Client: The target is a DUF4296 domain-containing protein from Rhodocytophaga: MKKIVIISFLFLLSCGEPDNKPEGLLSKEQMINILTDIHIAEAKANRSQLRSYDSIQVYYKSLEKDVFKKYKVDTTVYKQSYTYYLEHMEVMDEIYTAVVDTLNMREGFSRIE

The starting minibinder is: NEEKKEEIKEAIKMFDELEKEIEKILEKKLEKGEISEERYETVMAGLRKFKKKLESAKENSPKFSDKEVDTLLLIMRSIQRFFDFED

Predicted starting complex, target first:
Amino acid sequence: MKKIVIISFLFLLSCGEPDNKPEGLLSKEQMINILTDIHIAEAKANRSQLRSYDSIQVYYKSLEKDVFKKYKVDTTVYKQSYTYYLEHMEVMDEIYTAVVDTLNMREGFSRIE
Amino acid sequence: NEEKKEEIKEAIKMFDELEKEIEKILEKKLEKGEISEERYETVMAGLRKFKKKLESAKENSPKFSDKEVDTLLLIMRSIQRFFDFED
């Protein structure tokens, strides 16, 4: 009885670190590709000749939509996957290390934007 | 070096504001039952871990490579973009 209660407390602590994988979780490789192209799209919109912030944001949103179309990814699935990796920052760090490597190979891209 | 340290200081300042904004969004979602308390706490813990990485980079800036700094700053920009409020 008492030993079972102690084990139950340990399980509760372990369950406090959730692995709530969304259905259809995008892989690290898929996230690397998508996030790289999103940052390129953002840089493209910022380099446009558009004069207003609102116009630049509209243009960015059109480019972002093209990224999701290119990879045939549902934006709901992308948002769920992003949130999952945000909750697992060690994996997010690995993803973004690869994103930085990819962006650096494509010279002329300023990343800190 | 001092330029890198100043860049990280500005990033920490920007992230403090971003974290406050995200917390407000998630608190409203929690009140509406749109997310669980567990999810709220896990996301906020992830953001605090990232802030600690930024603070560590500030304190050890001469030891951080340009790539490591770029990685941190790009993650911060990504978080900001993901939680963009503009309608």

Consultant: All structures and outcomes here are computed predictions, so real binding may differ.

Client: Binder F82 rests against target K79 and Y82. How would F82L alter engagement with the target?

Consultant: It is predicted to weaken engagement. Leucine keeps both neighbours and reaches target Y78, but binder S78 loses its hydrogen bonds to target Y82. The aromatic ring may help seat this region.

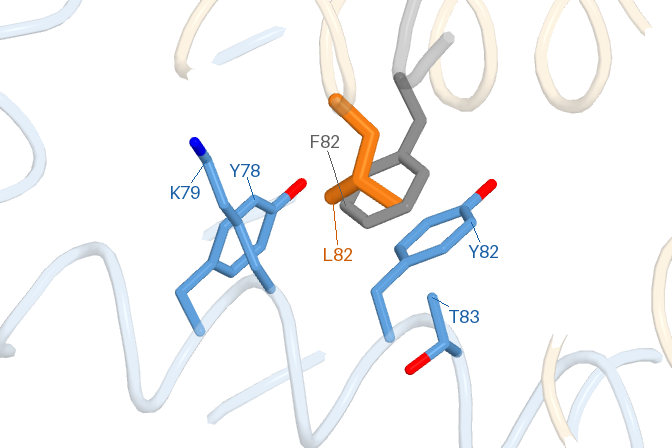
F82L is shown with the old side chain gray, the new one orange, and target Y78, K79, Y82 and T83 blue. Here and below, any dashes link polar atoms that lie close in one sampled model; a bond that most other predictions lack is treated as absent in the text.

Client: Binder E7 has no lasting target contact, and L47 grazes target L86. Do E7Y and L47V bring stronger binding?

Consultant: No, predicted binding about matches the parent sequence, which stays. Y7 finds no partner and V47 still grazes target L86, so both positions seem peripheral.

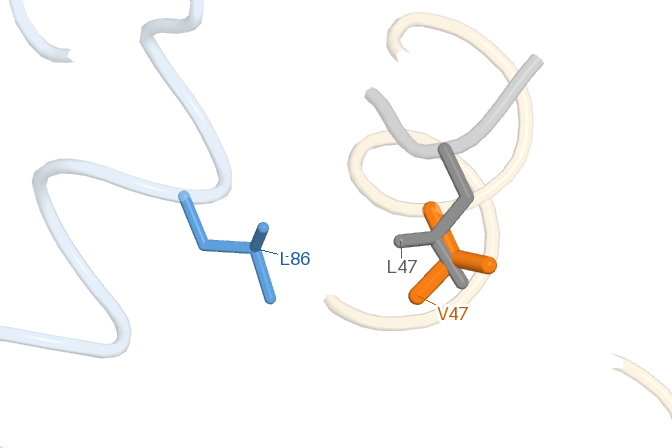
L47V is shown beside target L86.

Client: Binder R77 forms a salt bridge with target E42. Is R77K an upgrade?

Consultant: It is more of a sidegrade in the predictions, and is not kept. Lysine only brushes target E42, suggesting that the bridge is dispensable or that a nearby positive charge suffices.

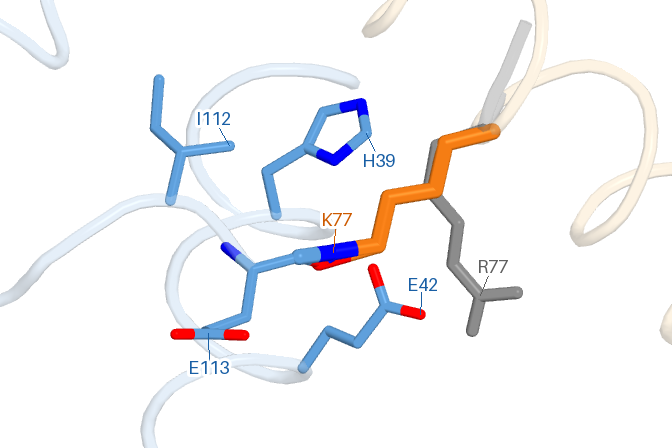
R77K is shown with target H39, E42, I112 and E113.

Client: Binder S78 hydrogen-bonds to target Y82 and Y96 and lies against the latter. How would a variant differing only by S78L compare in affinity?

Consultant: Expected affinity is far lower. No reliable bound arrangement emerges, so the new contacts are unknown. Leucine lacks serine's hydroxyl and may be too bulky between the tyrosines.

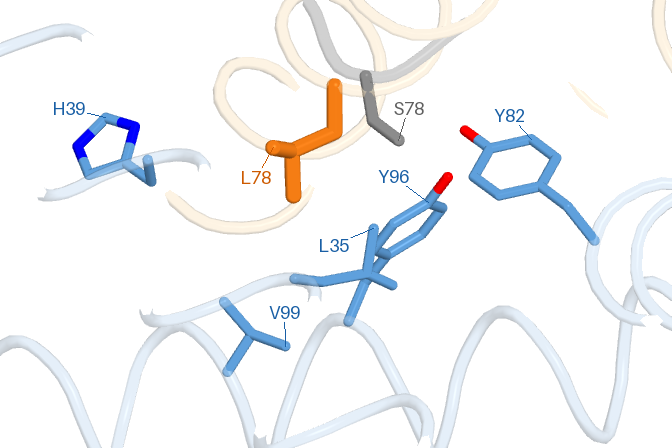
S78L is shown with target L35, H39, Y82 and Y96.

Client: Binder I75 touches target Y96, while binder E86, in a loop, has no regular partner. Does I75D with E86Q improve or worsen binding?

Consultant: It worsens predicted binding. D75 still meets target Y96 but sits near target D93, and Q86 skims target K79. Repulsion between the aspartates is a plausible cause, though neither change is isolated.

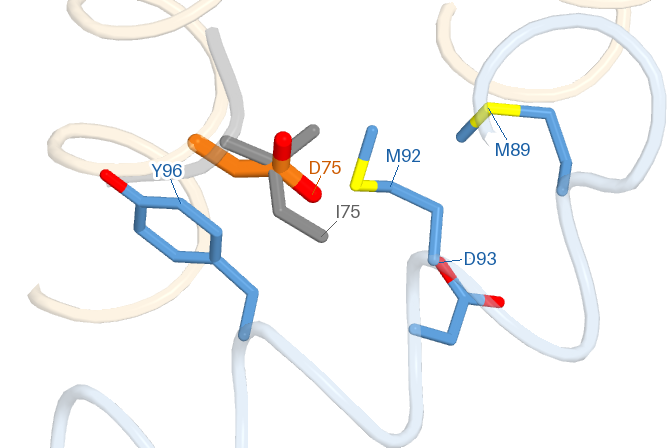
I75D is shown with target M89, M92, D93 and Y96.

Client: In the binder's third helix, E68 makes no steady contact and T71 leans on target Y96. How would E68D with T71V affect engagement?

Consultant: The pair strengthens modelled engagement, and this variant becomes the parent sequence. V71 contacts target Y96, T97 and V100, while D68 remains unengaged. Replacing a hydroxyl with a methyl probably suits this largely nonpolar patch, but the credit belongs to the pair.

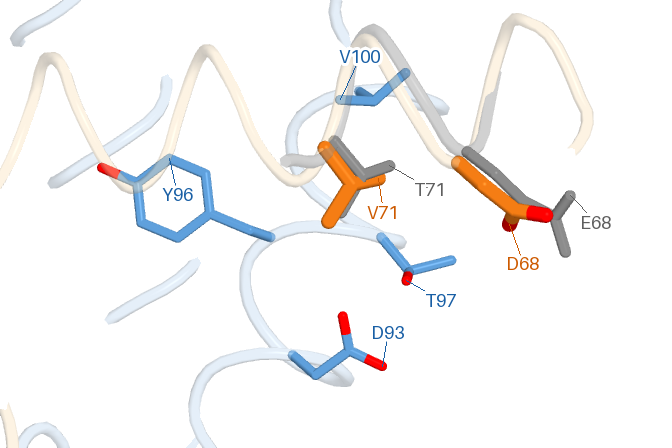
T71V and E68D are shown with target D93, Y96, T97 and V100.

Client: Binder F50 sits against target M89, and binder E86 has no stable contact. Do F50M and E86D bring stronger binding than the parent sequence?

Consultant: No, predicted binding weakens greatly. M50 still touches target M89, and D86 gains a salt bridge and backbone hydrogen bond to target K79. However, binder K49 loses its hydrogen bond to target E87's backbone. Flexible methionine may replace the ring poorly, although either change could be responsible.

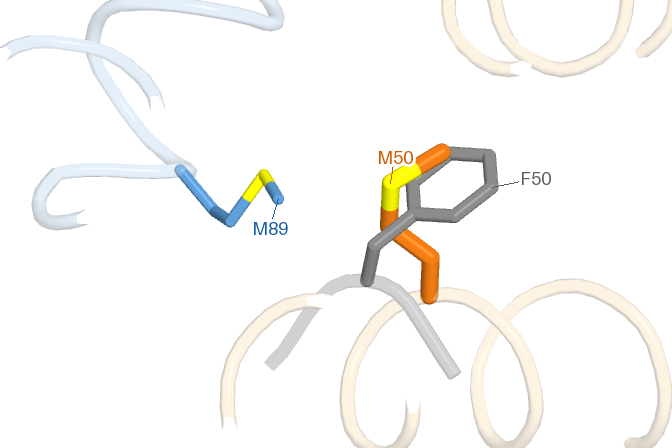
F50M is shown beside target M89.

Client: Binder T42 touches target E87, and binder S78 hydrogen-bonds to target Y82 and Y96. Is T42K with S78T an upgrade?

Consultant: No, it is a large predicted downgrade. K42 touches target N20 and E87. T78 hydrogen-bonds to target H39 and Y96 but no longer to Y82. Threonine's extra methyl may disturb a tight polar site, though the lysine could also contribute.

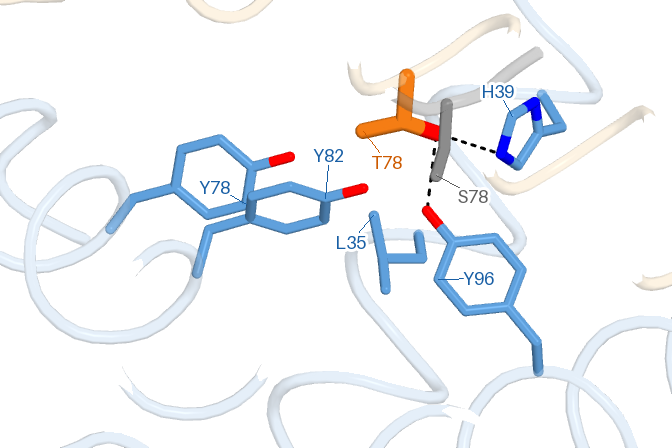
S78T is shown with target H39, Y82 and Y96.

Client: Imagine a variant with only T42S, at that same contact with target E87. How would its affinity compare?

Consultant: Computed affinity is higher, so T42S joins the parent sequence. S42 keeps the contact, binder V43 touches target E87, and binder R39 salt-bridges to it while resting on target T83. The smaller side chain may let the second helix settle more closely.

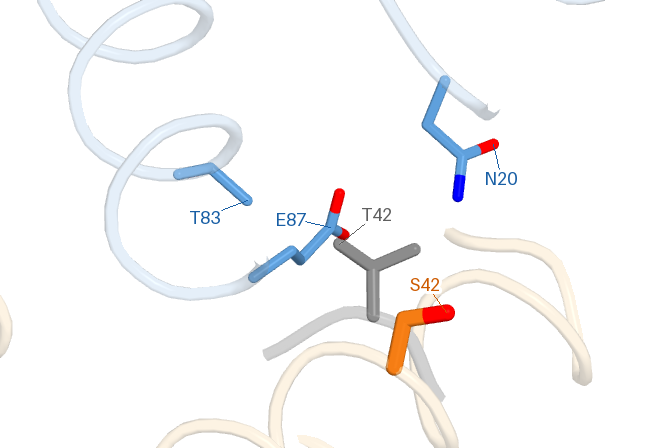
T42S is shown with target N20, T83 and E87.

Client: Binder F82 still lies against target K79 and Y82. Does F82G improve or worsen binding?

Consultant: It is expected to worsen it. Glycine holds no target contact, and binder R39 loses its salt bridge to target E87. Removing the ring probably leaves its patch uncovered, and glycine may also loosen the helix.

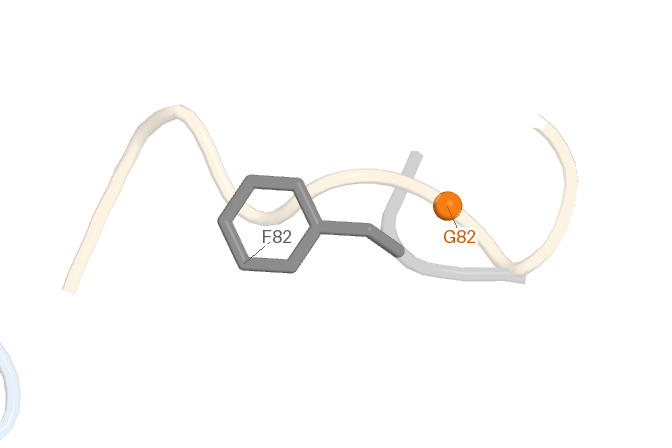
F82G is shown with the old binder laid onto the new pose and no target residue close enough to draw.

Client: Binder F50 contacts target M89. How would F50W alter engagement?

Consultant: Predicted engagement weakens sharply. Tryptophan touches target L86, M89, M92 and D93 and hydrogen-bonds to the backbone of L86. Binder S42 and V43 stop nestling against target E87, although S42 gains a hydrogen bond to it. The larger ring may shift the second helix, outweighing its added contacts.

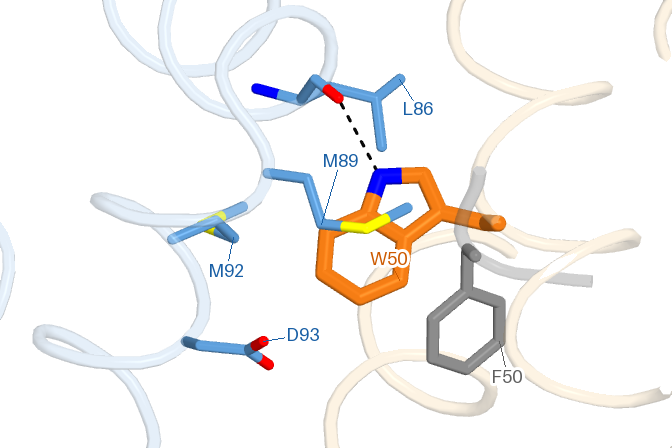
F50W is shown with target L86, M89, M92 and D93.

Client: Binder K53 touches and salt-bridges to target D93, while binder L74 rests on target H39 and Y96. Do K53R and L74A bring stronger binding?

Consultant: No, modelled binding weakens. R53 keeps the bridge but not the close packing, and A74 reaches only target Y96. A looser fit at either site could explain it.

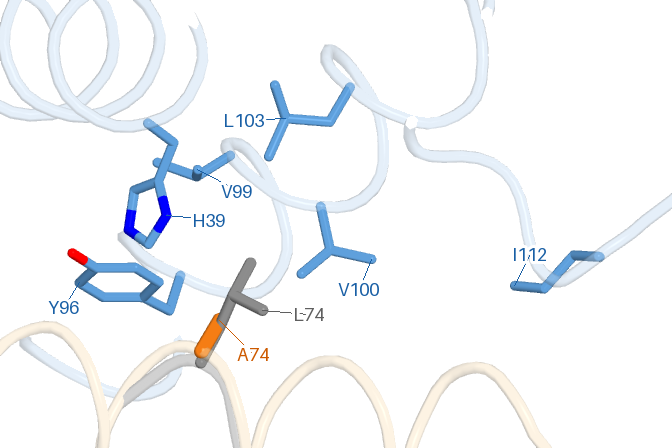
L74A is shown with target H39, Y96, V99 and V100.

Client: Binder K67 touches target V100 and salt-bridges to target D101. Binder I79 meets target L86, and its backbone hydrogen-bonds to target Y82. Is K67P with I79V an upgrade?

Consultant: No, the prediction is a steep downgrade. P67 loses both partners, and V79 keeps only the backbone bond. Lost charge pairing, reduced nonpolar contact and proline's constraint on the helix could all contribute.

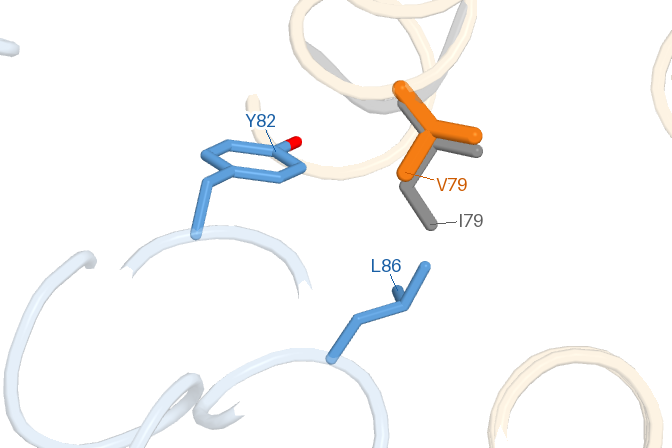
I79V is shown with target Y82 and L86.

Client: Binder S78 has its hydrogen bonds to target Y82 and Y96. With S78F alone, how would affinity compare?

Consultant: Predicted affinity is much lower. F78 touches target L35, Y82, L86, M92 and Y96 and keeps the backbone bond, but the side-chain hydrogen bonds vanish. Binder F83 also leaves target L86. This site appears to need a small hydroxyl-bearing residue more than extra nonpolar surface.

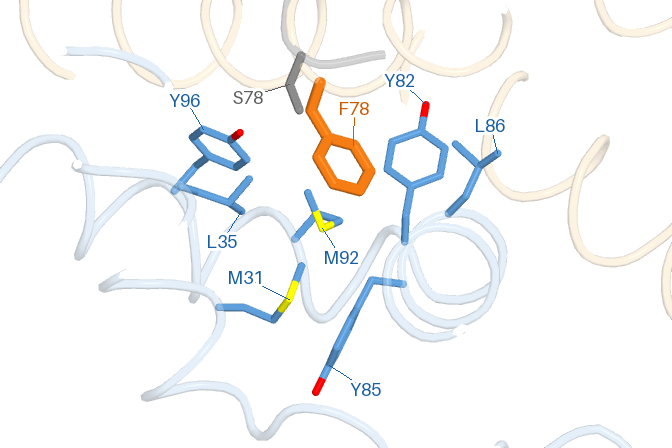
S78F is shown with target L35, Y82, L86, M92 and Y96.

Client: Returning to binder F82, against target K79 and Y82, does F82S improve or worsen binding?

Consultant: It greatly worsens computed binding. Serine touches only target Y82, and presumably cannot replace the ring's broad nonpolar face. The contacts do not explain why it costs more than glycine.

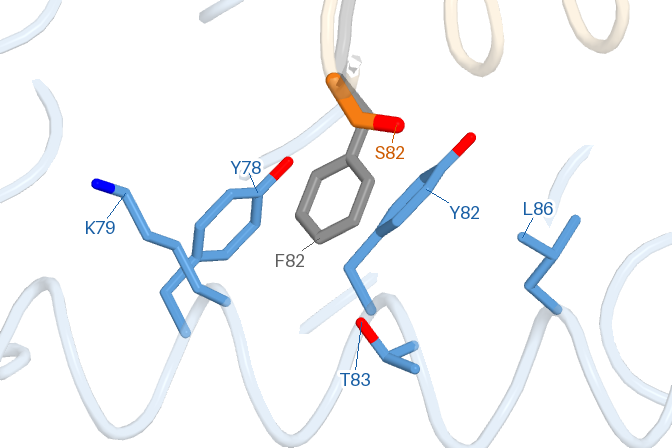
F82S is shown with target Y78, K79, Y82, T83 and L86.

Client: Binder L74 lies on target H39 and Y96. How would L74E affect engagement?

Consultant: It weakens expected engagement. Glutamate keeps both neighbours and adds a hydrogen bond to target H39, but partly burying a charge probably costs more than that bond returns.

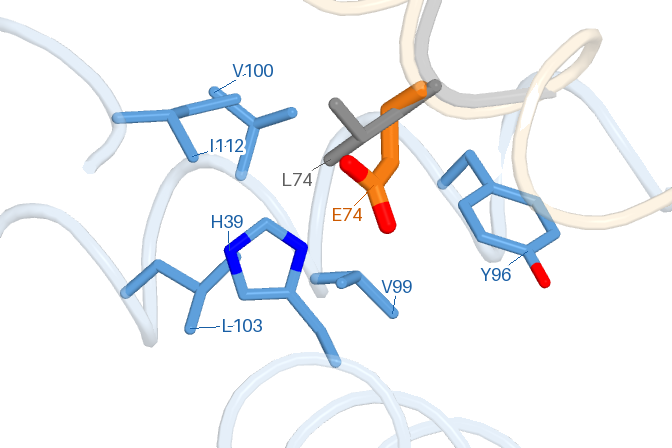
L74E is shown with target H39, Y96, V99 and V100.

Client: Binder G46 lightly brushes target L86 and M89. Does G46Y bring stronger binding than the parent sequence?

Consultant: No, predicted binding is far weaker. Tyrosine presses against both residues, while binder F50 loses target M89. Glycine probably leaves room for the helices to approach, and a ring crowds that space.

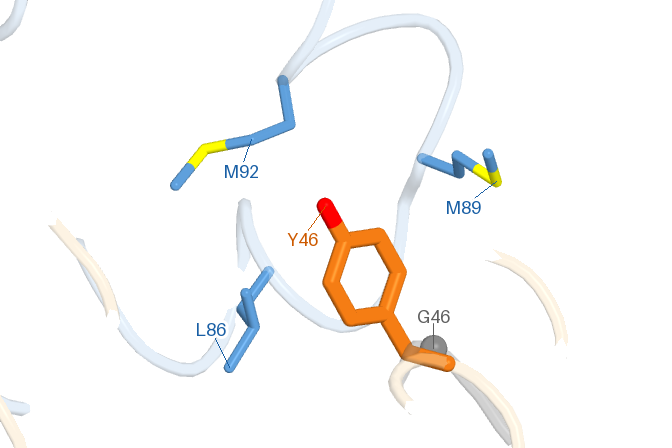
G46Y is shown with target L86, M89 and M92.

Client: Which design is best overall?

Consultant: The variant carrying E68D, T71V and T42S, which is predicted to bind far better than the starting design: NEEKKEEIKEAIKMFDELEKEIEKILEKKLEKGEISEERYESVMAGLRKFKKKLESAKENSPKFSDKDVDVLLLIMRSIQRFFDFED

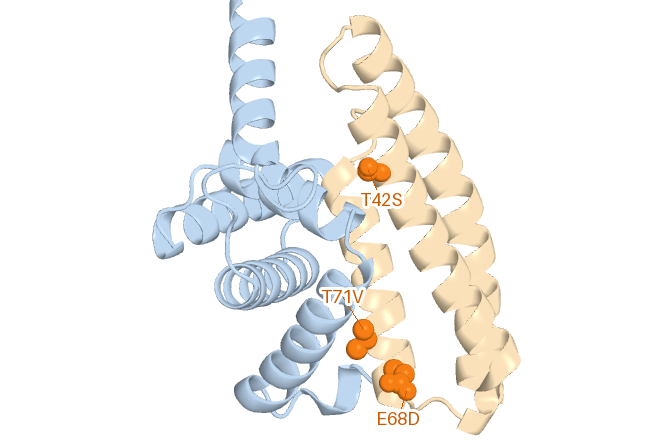
The final complex is shown with the target pale blue, the binder pale orange, and the side chains changed by T42S, E68D and T71V as orange spheres.

Client: What does this target want from a binder?

Consultant: The predictions favor a close fit from the binder's second and third helices. On the third, small, polar S78 hydrogen-bonds to target Y82 and Y96, with nonpolar side chains around it. Binder V71, L74 and I75 cover target Y96, binder I79 and F83 meet target L86, and the aromatic ring of binder F82 lies on target K79 and Y82. On the second helix, they favor serine at 42, glycine at 46 and phenylalanine at 50.

Positive binder residues complement the target's acids: R39 pairs with target E87, K53 with target D93, K67 with target D101, and R77 and R81 with target E42. Lysine serves about equally well at binder position 77.

The predictions argue against extra bulk at binder positions 46, 50 and 78, removing the ring at 82, and negative charge at 74 or probably 75. Above all, they favor preserving the existing fit and hydrogen bonds over adding large side chains that merely touch more of the target.